Designing a nanobody against MLP328

The target was MLP-like protein 328 (MLP328) from Arabidopsis thaliana.

Target sequence: MATSGTYVTEVPLKGSAEKHYKRWRSENHLFPDAIGHHIQGVTIHDGEWDSHGAIKIWNYTCDGKPEVFKERREIDDENMAVTFRGLEGHVMEQLKVYDVIFQFIQKSPDDIICKITMIWEKQNDDMPEPSNYMKFVKSLAADMDDHVLKA

Starting nanobody, numbered sequentially along the chain: AVQLQASGGGFVQPGGSLRLSCAASGFTFSEYAMGWFRQAPGKEREFVSAISWSGDTTYYADSVKGRFTISRDNSKNTVYLQMNSLRAEDTATYYCAADEWIRYSSPKYYDYWGQGTQVTVSS

All structures were computer models, and the effects on binding were predicted from them, not measured.

When S54Y, W101V, S106K and K108W were introduced into the starting nanobody, predicted binding was greatly weakened. The binder's W101, in CDR3, had rested against target strand residues Y7 and T9 and helix residues S131, M134, K135 and K138, a surface valine is probably too small to span. Its S54 and S106 had hydrogen-bonded to the target's E10 and E129, respectively. The new design could not be placed reliably, and the starting nanobody remained the incumbent.

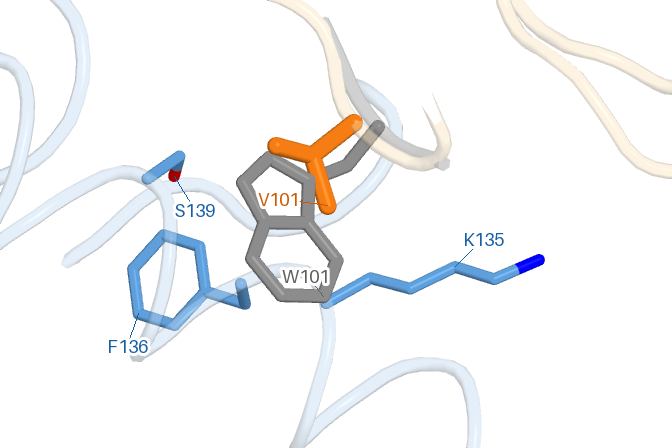
W101V with the old binder laid onto the new pose, showing the old side chain in gray, the new one in orange and target K135, F136 and S139 in blue. These views use one predicted model apiece and draw its polar contacts as dashes; the description keeps to bonds found in a majority of the models.

For S52Y, S54F, D56K and S106Y, predicted binding deteriorated sharply relative to the incumbent. In CDR2, S52 and S54 had hydrogen-bonded to the target's E10, and D56 had formed a salt bridge with its K107. No trustworthy pose emerged, but rings may have crowded the sites suited to serine, and the new lysine may have repelled target K107.

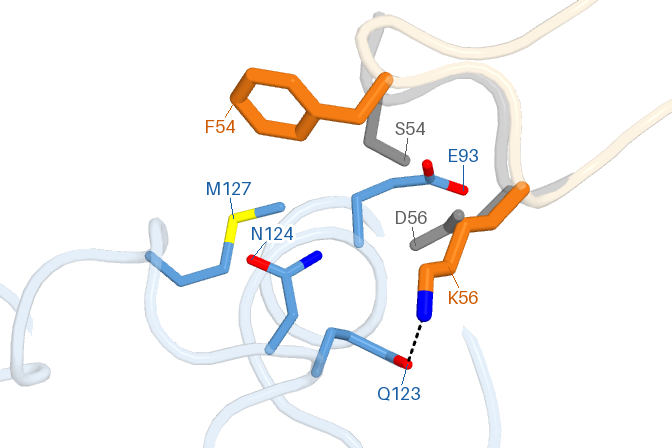
D56K and S54F with the old binder laid onto the new pose, shown with target E93, Q123, N124 and M127.

With T57Y, S105G, S106T, K108D and Y109E in place, the target was predicted to be engaged far better, and this design became the incumbent. Binder position 57 exchanged a hydrogen bond to target E10 for packing against E10, I113 and K115, while the binder's S54 gained a backbone hydrogen bond to that glutamate. The changed CDR3 residues made little or no contact. Either the added packing or a more flexible, more acidic CDR3 could have helped.

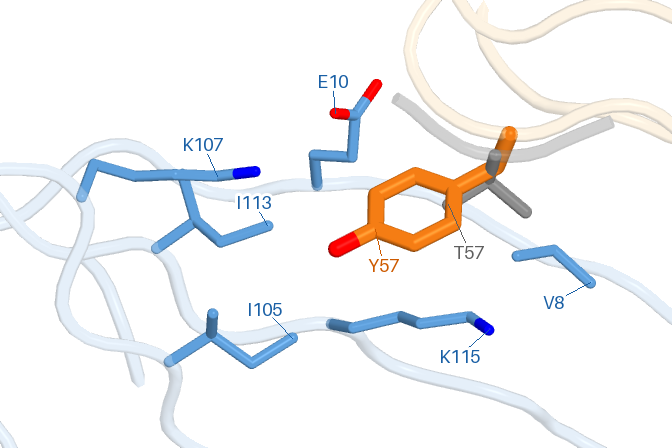
T57Y with target E10, I113 and K115.

When D56E, Y57T and D111E were introduced into the incumbent, modelled binding was probably weakened, and the changes were dropped. The binder's E56 kept the salt bridge to target K107 and reached I113, while T57 traded the ring's packing for hydrogen bonding to target E10. Binder position 111 stayed off the interface. Hydrogen bonds from the binder's S54 backbone, Y59 and R103 were lost, so any cost may have been spread across the site.

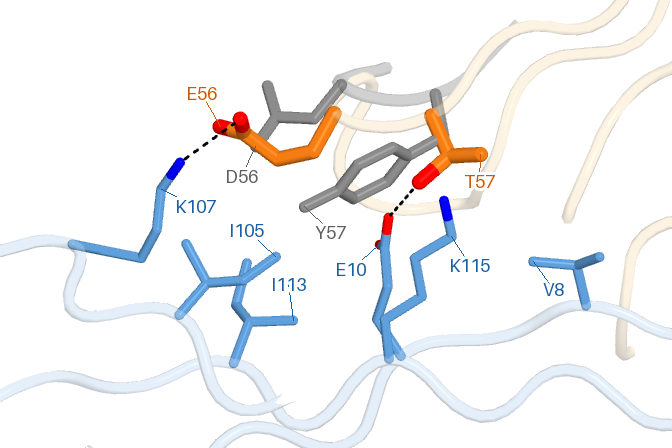
Y57T and D56E with target E10, K107, I113 and K115.

For W53Y, Y59F and W101V, computed binding fell far below the incumbent's. Of the broad target patch that W101 had covered, V101 reached only Y7 and M134. The binder's Y53 still met target E10 but no longer P12, and F59, lacking a hydroxyl, lost a hydrogen bond to target K115. The smaller side chains plausibly buried too little surface, despite a new salt bridge between binder E100 and target K138.

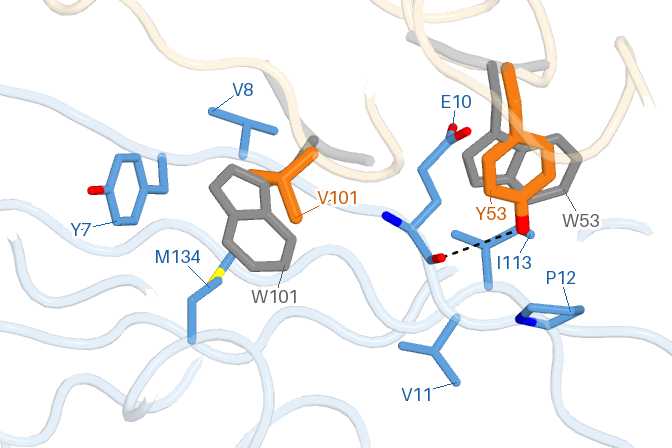
W101V and W53Y with target Y7, E10, P12 and M134.

With S54R, Y104H and G105Q in place, the nanobody was expected to engage the target far worse than the incumbent did. Yet its R54 formed salt bridges with the target's E10 and D111 and lay against I113. Its H104 retained the backbone hydrogen bond and packing with target T6, and Q105 only grazed the target's N-terminal stretch. The contacts did not explain the loss.

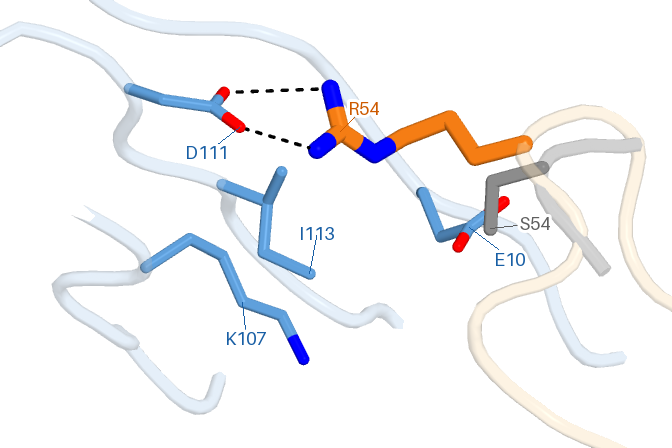
S54R with target E10, K107, D111 and I113.

When G35A, Y57T and Y104F were introduced, predicted binding was greatly improved, giving a new incumbent. The binder's A35, in CDR1, had no lasting contact with the target. Its T57 again replaced packing with hydrogen bonding to target E10, and F104 held target T6 as tyrosine had, while R103 lost contacts with target Y7 and S131. None of this accounted for the gain. Alanine may have steadied the nanobody's fold, but it was never tested alone.

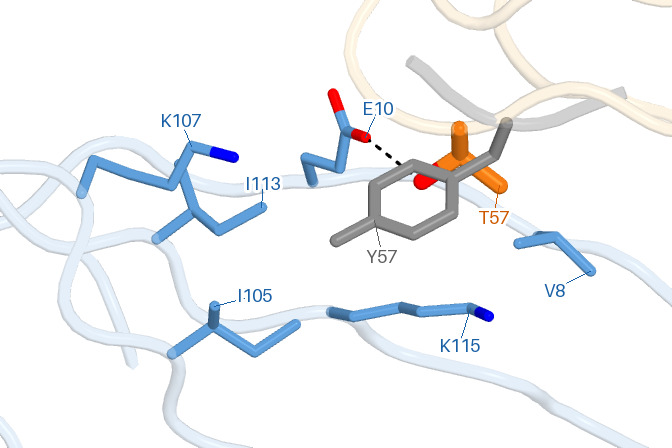
Y57T with target E10, I113 and K115.

For F104L and D111E, predicted binding stayed about level with the incumbent, which was retained. The binder's L104 preserved both the backbone hydrogen bond and the packing with target T6, suggesting that these did not need an aromatic ring. Its E111, like the aspartate before it, had no regular partner on the target.

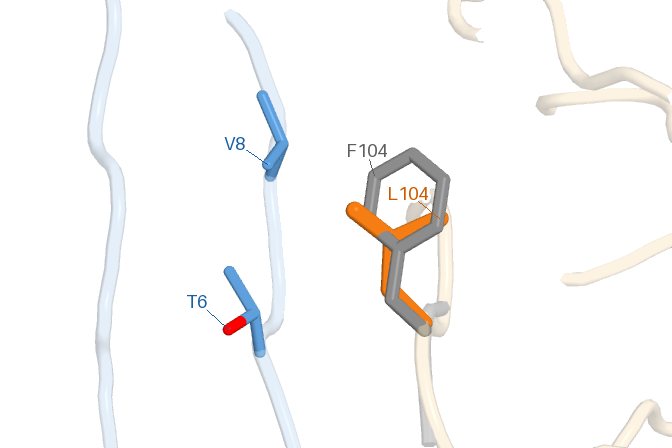
F104L with target T6 and V8.

With S30D, F104L, T106S and E109Q in place, the target was engaged about as well in the model, and the incumbent stood. The binder's S106 stayed against target W120 and hydrogen-bonded to E129, while Q109 removed a negative charge from beside that same glutamate. Binder L104 behaved as before, and D30 lay outside the interface. The seemingly better match to target E129 brought no net benefit.

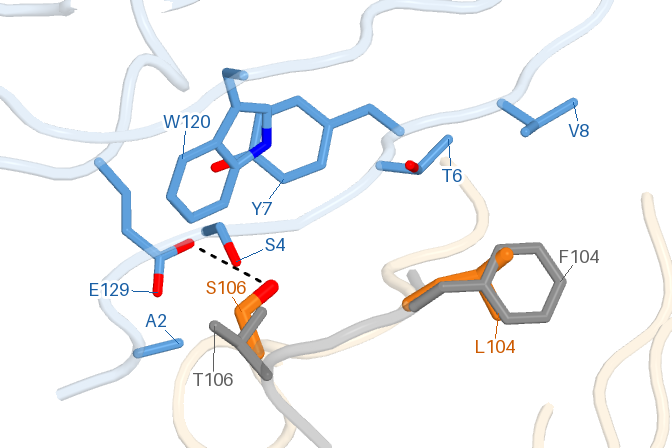
T106S and F104L with target T6, W120 and E129.

When S30D, F104L, T106S, P107Y and E109Q were introduced, predicted binding was left essentially unchanged, and none was kept. This design differed from the previous one only by P107Y. Neither proline nor tyrosine at that binder position made a sustained contact, which probably explained why such different residues were tolerated.

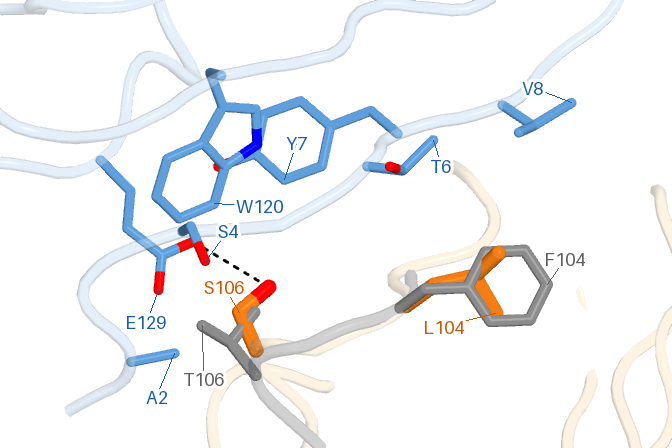
T106S and F104L with target S4, T6, W120 and E129.

For F104L and T106S alone, computed binding held at about the incumbent's level, so the pair was not adopted. The binder's S106 again hydrogen-bonded to target E129, its R103 regained Y7 on the target strand, and its W101 picked up target T9. Binder T57 lost its backbone hydrogen bond to target E10. The added contacts did not amount to a better design.

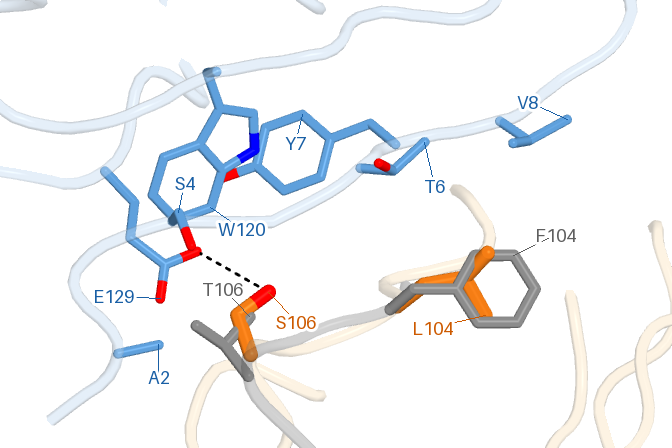
T106S and F104L with target T6, Y7, W120 and E129.

With E100T, I102L and R103Y in place, predicted engagement was far worse than the incumbent's. The binder's I102 had paired backbone to backbone with target V8, and its R103 had formed a salt bridge with target E129, whereas E100 had only brushed the surface. Tyrosine cannot make that bridge, and leucine favors a strand conformation less than isoleucine does. Either could have mattered, but the modelled placement was too uncertain to tell.

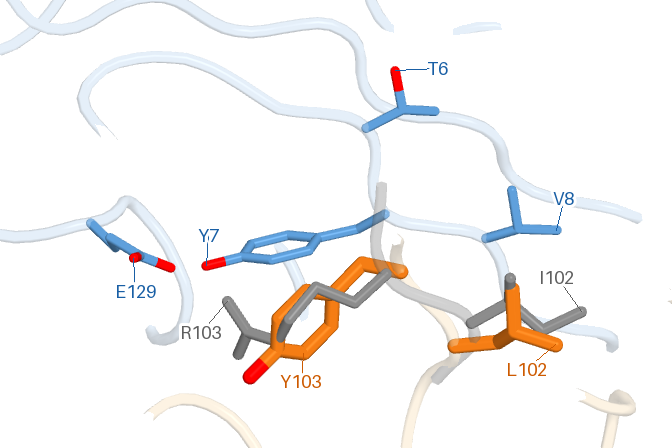
I102L and R103Y with target T6, Y7, V8 and E129.

When F104L, T106S and D111E were introduced together, predicted binding was slightly improved, and this design became the incumbent. The contacts shifted as they had for F104L and T106S alone, with binder S106 bonding to target E129 and binder R103 to target Y7. Adding D111E thus appeared to tip the balance, although it made no stable contact and had given no gain with F104L alone. Any effect was small and presumably indirect.

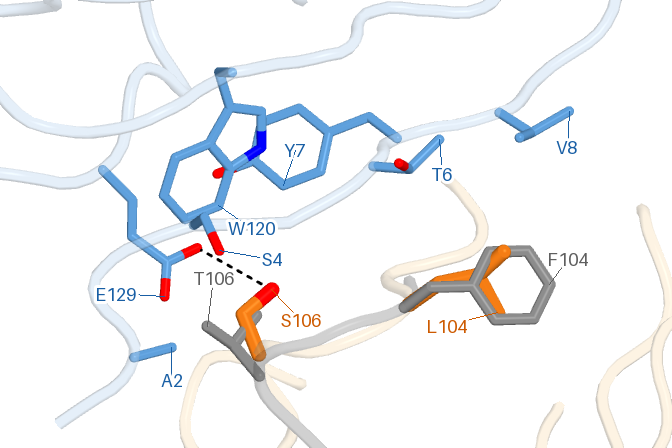
T106S and F104L with target T6, V8, W120 and E129.

For T57Y by itself, predicted binding remained about the same, and the incumbent kept its threonine. Tyrosine gave up the hydrogen bond to target E10 and instead lay against E10, I113 and K115, while neighboring CDR2 residues added contacts with the glutamate. The two arrangements seemed about equally good, suggesting that the large earlier gains involving this position owed more to the accompanying changes.

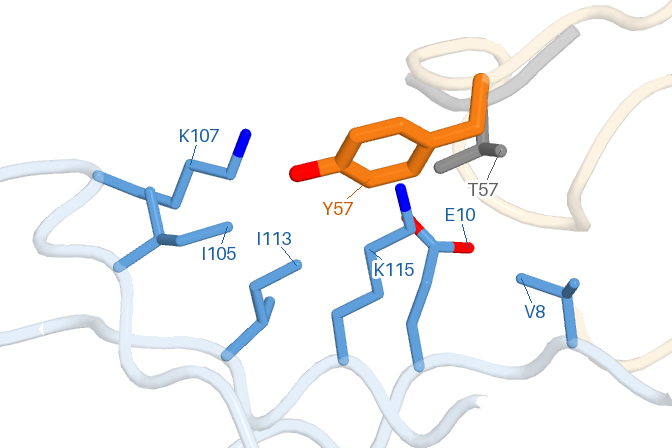
T57Y with target E10, K107, I113 and K115.

The best design overall differed from the start by G35A, Y104L, S105G, K108D, Y109E and D111E. It was predicted to bind far better than the starting nanobody, with a confidently modelled interface.

Final sequence: AVQLQASGGGFVQPGGSLRLSCAASGFTFSEYAMAWFRQAPGKEREFVSAISWSGDTTYYADSVKGRFTISRDNSKNTVYLQMNSLRAEDTATYYCAADEWIRLGSPDEYEYWGQGTQVTVSS

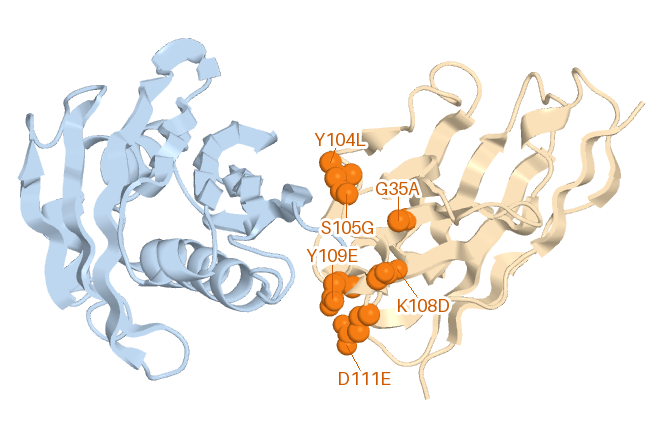
The whole final complex, with the target in pale blue, the binder in pale orange and the side chains that differ from the start as orange spheres.

The predictions favored a binder whose CDR3 paired with the target's N-terminal strand, through the backbone of I102 at target V8 and of position 104 at target T6. A hydrophobic side chain, phenylalanine or leucine, served at 104. The better designs kept the large ring of W101 between the target's strand and helix, the positive R103 by target E129, and serine or threonine at 106. In CDR2 they kept the small hydroxyl side chains of S52 and S54 around target E10, W53 against target P12, an acidic residue at 56 facing target K107, and Y59 on target V8. Position 57 accepted threonine or tyrosine.

The predictions also favored the combinations that brought in A35, G105 and acidic residues at binder positions 108, 109 and 111, although direct contacts explained little of that. They disfavored designs that shrank W101, put bulky residues at 52 or 54, or replaced I102 and R103, with the caveat that each of those changes was only tried alongside others.